Mutating a minibinder against a Knr4/Smi1-like protein

The target is a Knr4/Smi1-like domain-containing protein from Bacteroidota. Its site combines hydrophobic helix surfaces, short stretches of strand and largely polar loops.

Target sequence: MTNNFKNKVDSYLSSEIGKLFIRYKNDAKDIDYTEKELGITIDDALKYVLLTYGGAYIGVDLSPCSKDPNNKNQETILDYTKSIRDYYKETNVCHSIQSGYVISIEGNGDIIFIDSENKVKIFYHDTNEEELLAKNFESFIIDSISIV

Starting binder, 85 residues: SALEEILREGEEAHRRLSALVARLKAEGRTPESELATADPFLGYAKRVIDSLRRDPNGPFVRAQMIFLNEAIIIVRRLYDFLAAQ

A model of the two together, with the target as the first chain:
């Protein structure tokens, strides 16, 4: 994780409005459990955000690894990744998700995920197309929070 | 139904924040950078509400309802923050 990423995220979420986007602080054991259950290594910058700010909104609605006990309508990275892997395995599309993990679901059902090469991608469920959004998680978030 | 209930909640939250943002814009006392933070959340809520009403039996309805619930939480927090200014 670069100092540039850390400084930009900390500055974004420390503002008066940015504080409204902070969510339930994740537990390291839930991150470790997610890695074990999915057979993945979660990006270090994503771990920083989850441990410090939870599944916060930072230009994108990040899925958490730890559920907030006060939010009954949550799904975790583990929950989404398991269900999405099963769904797309059955329909034989989005093959990259079988070794990747979901970090966000858009309101129309498109997924944002990280593949086995740590690239950030979107899968469009209506056209069955993958698109590269960013070379890594840090670049994805820096671009997402640089808007207005 | 649970779907209809969350749709009504989302529409009400969207309506309230939209009206507040419009009023604050007309008054000219609130920084534009603060008002601009509401735009993406109003857009997200609107798009998922419209999608759910258009296709309430689609394969992603549960995930869309969860997304809408998260969007409503943020929309309500932004309302409270902007209303207190």
């Amino acid at each position: 994780m670069t100092n540039n990423f850390k400084n930009k995220v900390d500055s974004y979420l420390s503002s008066e409005i940015g504080k409204l986007f902070i969510r339930y602080k994740n537990d390291a054991k839930d991150i470790d459990y997610t890695e074990k259950e999915l057979g993945i290594t979660i990006d270090d910058a994503l771990k920083y955000v989850l441990l410090t700010y939870g599944g916060a909104y930072i230009g994108v609605d990040l899925s958490p690894c730890s559920k907030d006990p006060n939010n009954k309508n949550q799904e975790t990275i583990l929950d989404y990744t398991k269900s999405i892997r099963d769904y797309y395995k059955e329909t034989n599309v989005c093959h990259s998700i079988q070794s990747g993990y979901v970090i966000s679901i858009e309101g129309n059902g498109d997924i944002i995920f990280i593949d086995s090469e740590n690239k950030v991608k979107i899968f469009y469920h209506d056209t069955n197309e993958e698109e590269l959004l960013a070379k890594n998680f840090e670049s994805f978030i820096i671009d997402s929070i640089s808007i207005v | 139904s649970a779907l209809e209930e969350i749709l009504r909640e989302g529409e009400e939250a969207h309506r309230r924040l939209s009206a507040l943002v419009a009023r604050l814009k007309a008054e000219g006392r609130t920084p534009e950078s603060e008002l601009a933070t509401a735009d993406p959340f109003l857009g997200y809520a609107k798009r998922v509400i419209d999608s759910l009403r258009r296709d309430p039996n689609g394969p992603f309805v549960r995930a869309q309802m969860i997304f809408l619930n998260e969007a409503i939480i943020i929309v309500r927090r932004l309302y409270d923050f902007l209303a207190a200014q």

All structures and binding outcomes here are computed, and none has been checked by experiment. Each trial mutates the parent, meaning the best design so far.

1. Does binding rise after E34D, F60M and A71V? Result: Yes, it is predicted to rise, and this becomes the parent. In the binder's loop, Met60 keeps phenylalanine's contact with target Gly109 but not those with Tyr87 and His125. Binder residue 34 still grazes target Ile17, and binder residue 71 makes no lasting contact. The contacts do not explain the gain, and no single mutation can be credited.

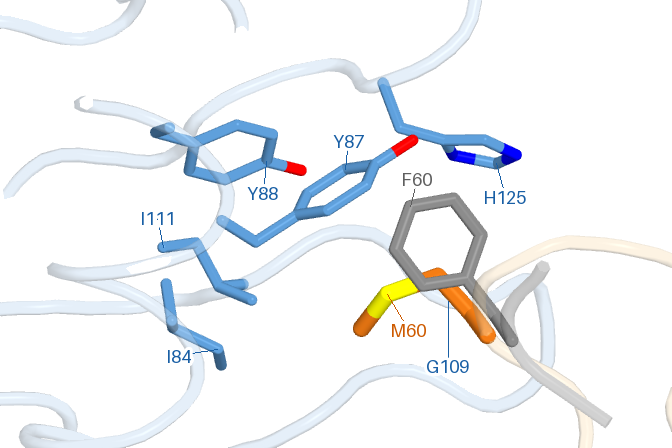
F60M, with the old side chain gray, the new one orange, and target residues including Tyr87, Gly109 and His125 blue. Dashes in these pictures mark polar contacts in a single prediction; some don't hold up in repeat predictions, and the text doesn't count them.

2. Were the binder to carry R77M, L78V and F81Y, how would it fare? Result: Likely worse than the parent. Binder Met77 cannot make arginine's hydrogen bonds to the backbone of target Leu20 and Ile22. Binder Val78 and Tyr81 both lose target Leu20, and the tyrosine also loses target Glu16. Thinner coverage of this patch may be the cost.

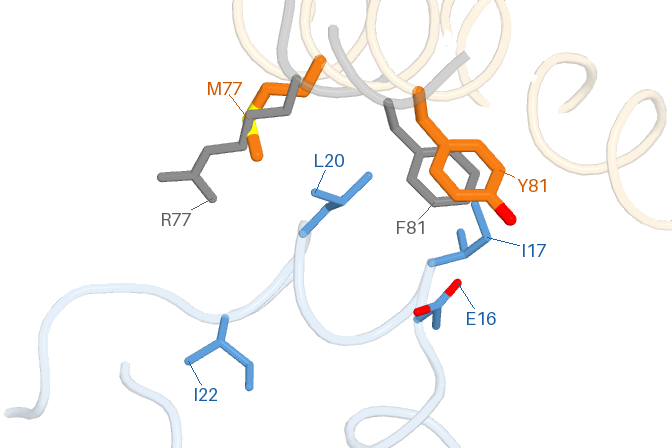
F81Y and R77M with target Glu16, Ile17, Leu20 and Ile22.

3. Is the D34W, E70Y, L78Y variant better, worse or the same as the parent? Result: Worse, as modelled. Binder Trp34 and Tyr78 both rest against target Ile17. Binder Tyr70 hydrogen-bonds to the backbone of target Phe21 and Tyr57, but gives up glutamate's salt bridge with target Arg23 and hydrogen bond to target Asn71. The added aromatic contacts apparently do not compensate.

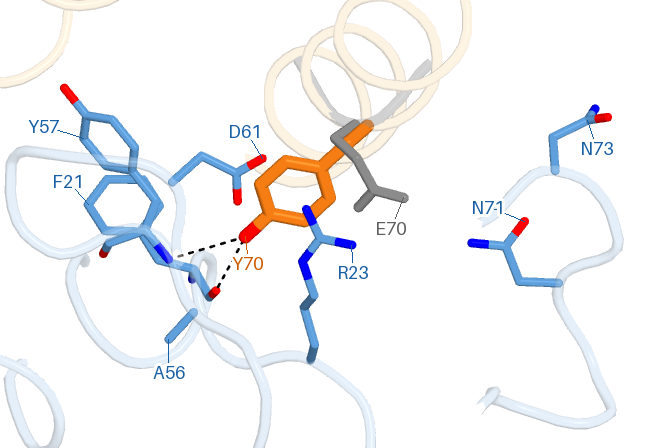
E70Y with target Phe21, Arg23, Tyr57, Asp61 and Asn71.

4. After F67D, E70L and L78H, does the binder attach better? Result: No, it is predicted to attach far less well. In the parent, these positions meet target Glu106 and Gly107, Arg23 and Asn71, and Leu20, respectively. The variant cannot be placed reliably, so its contacts are unknown. An aspartate facing an acidic surface may contribute.

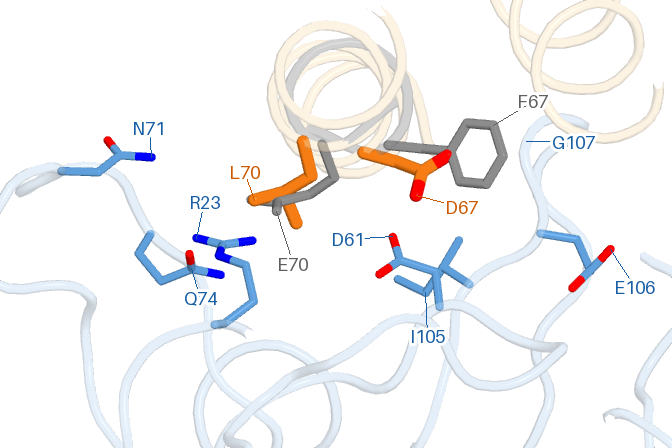
E70L and F67D with target Arg23, Asp61, Glu106 and Gly107.

5. Is M60S likely to harm binding? Result: Yes, the predicted harm is large. Binder Met60 sits against target Gly109, which serine hardly reaches. This position seems to need a longer, nonpolar side chain.

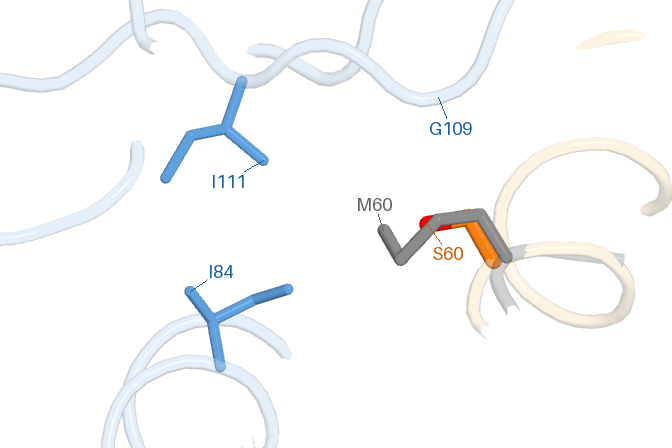
M60S with target Ile84, Gly109 and Ile111.

6. If the parent acquires R77I, which way does binding move? Result: Downward, by prediction. Isoleucine still touches target Leu20 but loses the hydrogen bonds to the Leu20 and Ile22 backbone. Binder Glu70 also loses its salt bridge with target Arg23. As methionine suggests too, nonpolar contact probably cannot replace arginine's polar tip.

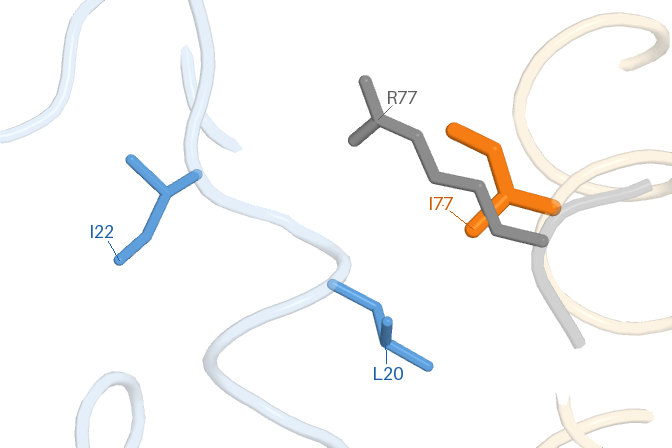
R77I with target Leu20 and Ile22.

7. Does binding rise after V48I? Result: Yes, it is predicted to rise, and this becomes the parent. Both side chains lie against target Gly107, where the extra carbon may better fill the space over a glycine. Binder Tyr44 shifts its hydrogen bond from target Tyr57 to the Ile105 backbone, and binder Arg47 gains a salt bridge with target Glu106.

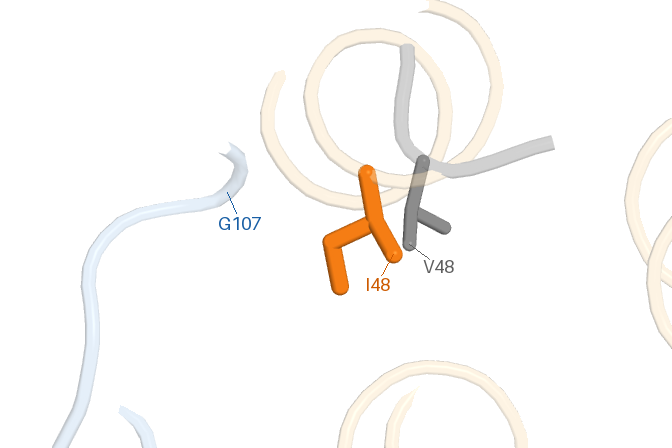
V48I with target Gly107.

8. How would the binder fare with Y44R? Result: Likely worse than the parent. Arginine keeps the hydrogen bond to target Ile105 and adds a salt bridge with target Asp61. However, tyrosine's contacts with target Glu106 and Gly107 disappear, as does binder Arg47's salt bridge. The new charge pair seems worth less than what it displaces.

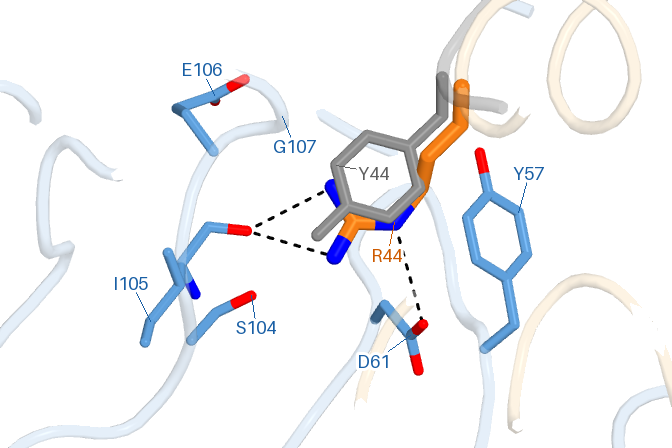
Y44R with target Asp61, Ile105, Glu106 and Gly107.

9. Is the R53K variant better, worse or the same? Result: About the same in the prediction, so the parent stays. Neither side chain at this site on binder helix 2 holds a target contact, and the charge is unchanged.

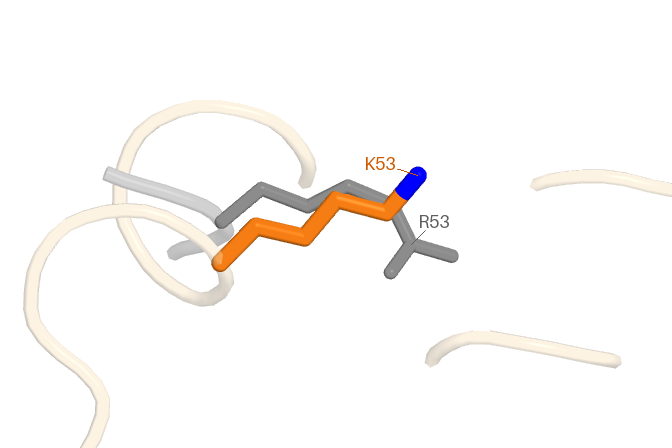
R53K, with no target residue near enough to draw.

10. After I66S, does the binder attach better? Result: No, it is expected to attach about as before, and the parent stays. On binder helix 3, serine keeps contact with target Glu75 and adds hydrogen bonds to target Tyr80 and the backbone of Asn73 and Glu75. Losses elsewhere, including binder Arg47's salt bridge, may offset these.

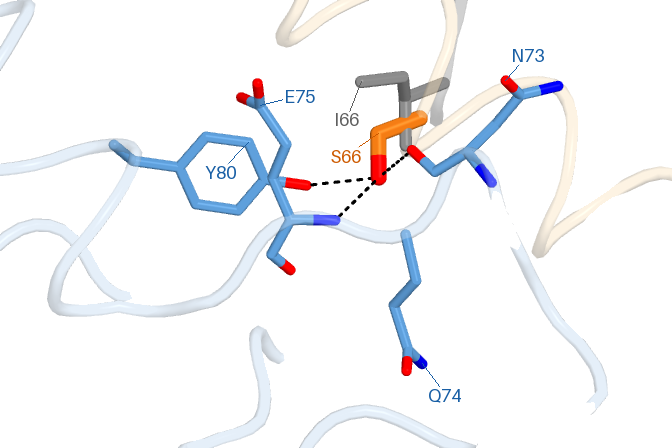
I66S with target Asn73, Gln74, Glu75 and Tyr80.

11. Is V71N likely to harm binding? Result: No, it is predicted to help, and this becomes the parent. On binder helix 3, valine only brushes target Asp61, while asparagine brushes both Asp61 and Arg23. An amide may suit these charged neighbours, but such faint contacts do not establish the cause.

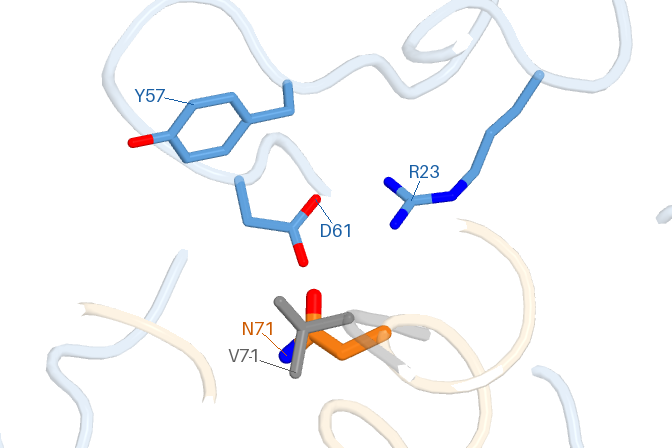
V71N with target Arg23, Tyr57 and Asp61.

12. If the parent acquires F67H, which way does binding move? Result: Downward, as computed. Binder Phe67 now nestles among target Asp61, Tyr80, Ser104 and Ile105. Histidine hydrogen-bonds to Asp61 and keeps Ile105 but loses the other two, suggesting that the larger ring's broad contact matters more.

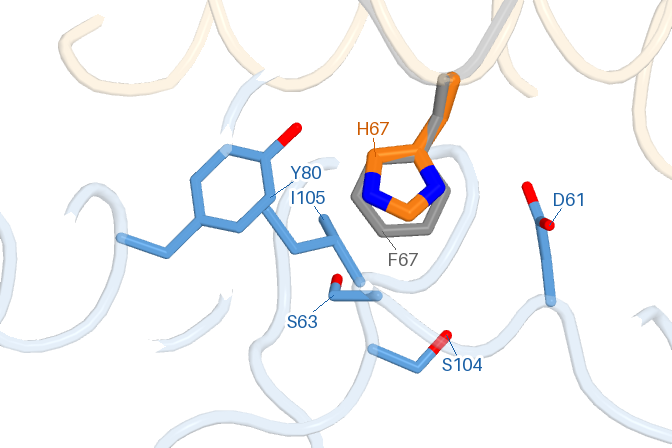
F67H with target Asp61, Tyr80, Ser104 and Ile105.

13. Does binding rise after E70D? Result: No, predicted binding stays about flat, and the parent is kept. The shorter acid retains the hydrogen bond to target Asn71 but loses the salt bridge with target Arg23, so that bridge appears dispensable here.

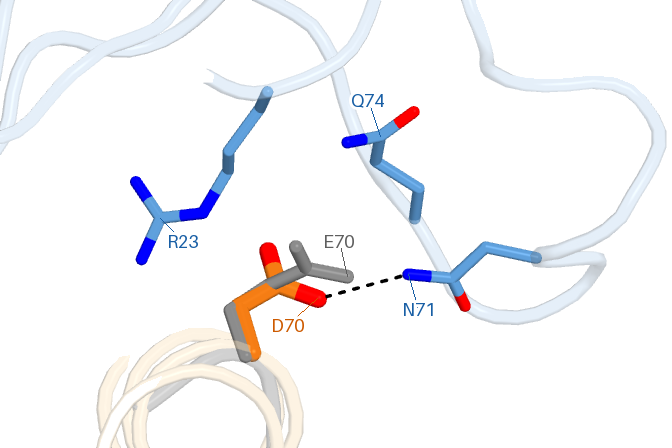
E70D with target Arg23, Asn71 and Gln74.

14. Were the binder to carry I66M, how would it fare? Result: Likely on par with the parent, which stays. Methionine extends contact from target Glu75 to Asn73, Gln74 and Tyr80. Covering more of this mostly polar surface seems to add little.

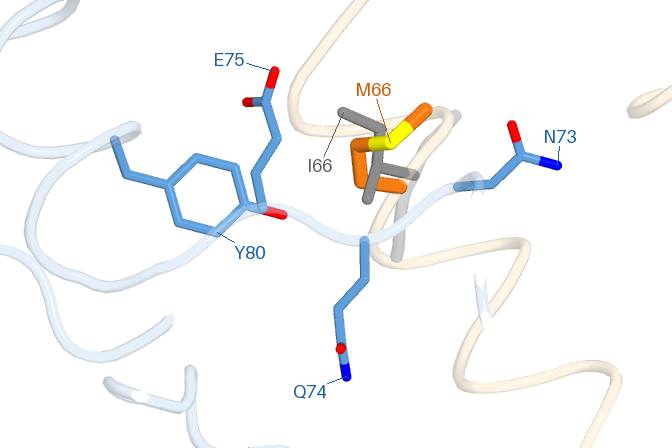
I66M with target Asn73, Gln74, Glu75 and Tyr80.

15. Is the F67E variant better, worse or the same? Result: Worse, by prediction. Glutamate still touches target Tyr80 and Ile105, even hydrogen-bonding to the tyrosine. It also brings a negative charge close to target Asp61, and repulsion probably compounds the loss of the ring.

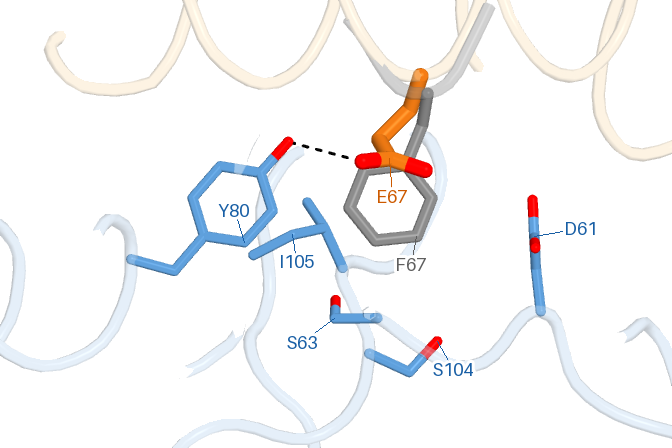
F67E with target Asp61, Tyr80, Ser104 and Ile105.

16. After I48S, does the binder attach better? Result: No, it is predicted to attach far less well. Serine still meets target Gly107, but binder Tyr44 and Arg47 lose their bonds to target Ile105 and Glu106, respectively. The order of isoleucine, then valine, then serine suggests that nonpolar bulk here supports the neighbouring contacts.

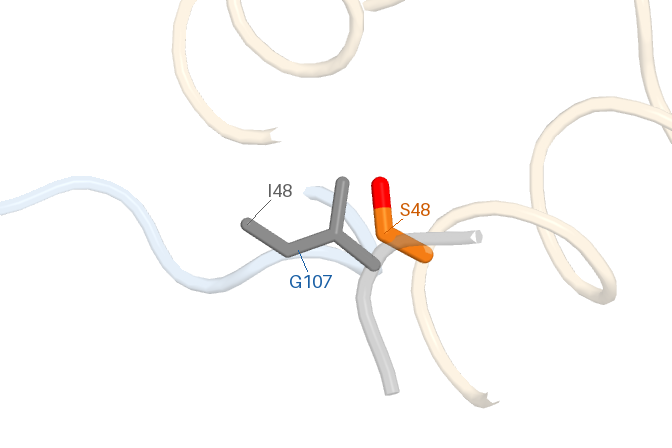
I48S with target Gly107.

17. Are D34H, F67L and E70I together likely to harm binding? Result: Yes, the predicted harm is large. Binder His34 keeps target Ile17, but binder Leu67 retains only target Ile105 from the ring's contacts. Binder Ile70 loses the polar bonds to target Arg23 and Asn71. The losses at both positions may add up, though their shares cannot be separated.

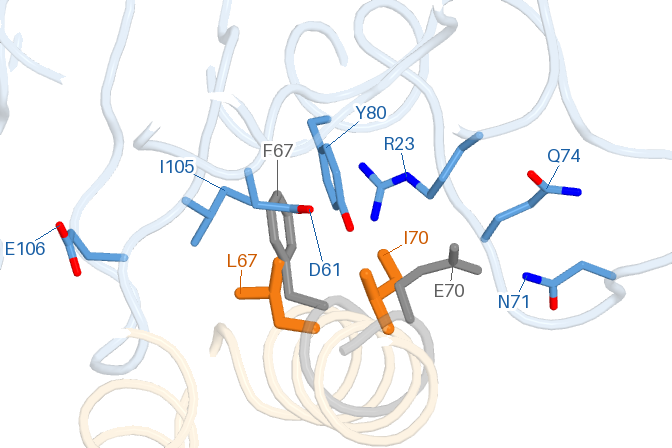
F67L and E70I with target Arg23, Asp61, Asn71, Tyr80 and Ile105.

The best design comes from trial 11 and carries E34D, V48I, F60M and A71N relative to the start. It is predicted to bind far better than the start, with a confidently modelled interface.

Final sequence: SALEEILREGEEAHRRLSALVARLKAEGRTPESDLATADPFLGYAKRIIDSLRRDPNGPMVRAQMIFLNENIIIVRRLYDFLAAQ

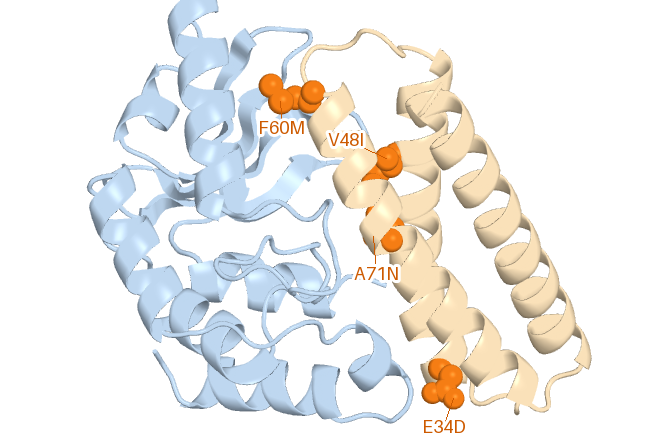
The final complex, with the target pale blue, the binder pale orange and side chains that differ from the start as orange spheres.

What does this target want from a binder? The predictions favor substantial nonpolar or aromatic side chains around target residues 104 to 109. Binder Ile48 covers target Gly107, binder Met60 lies among target Ile84, Tyr87, Tyr88 and Gly109, and binder Phe67 spans target Tyr80 and Ile105. Beside them, binder Tyr44 hydrogen-bonds to the target backbone and binder Arg47 pairs with target Glu106.

At the target's Ile17, Leu20 and Phe21 patch, the favored design offers hydrophobic Phe41, Ile74, Leu78 and Phe81, with its Arg77 bonding to the target backbone. The predictions also favor an acid of either length at binder position 70 and asparagine over valine at 71, while 53 and 66 tolerate the mutations tried. On the binder, they argue against serine at 48 or 60, arginine at 44, polar or acidic replacements for Phe67, and nonpolar replacements for Arg77.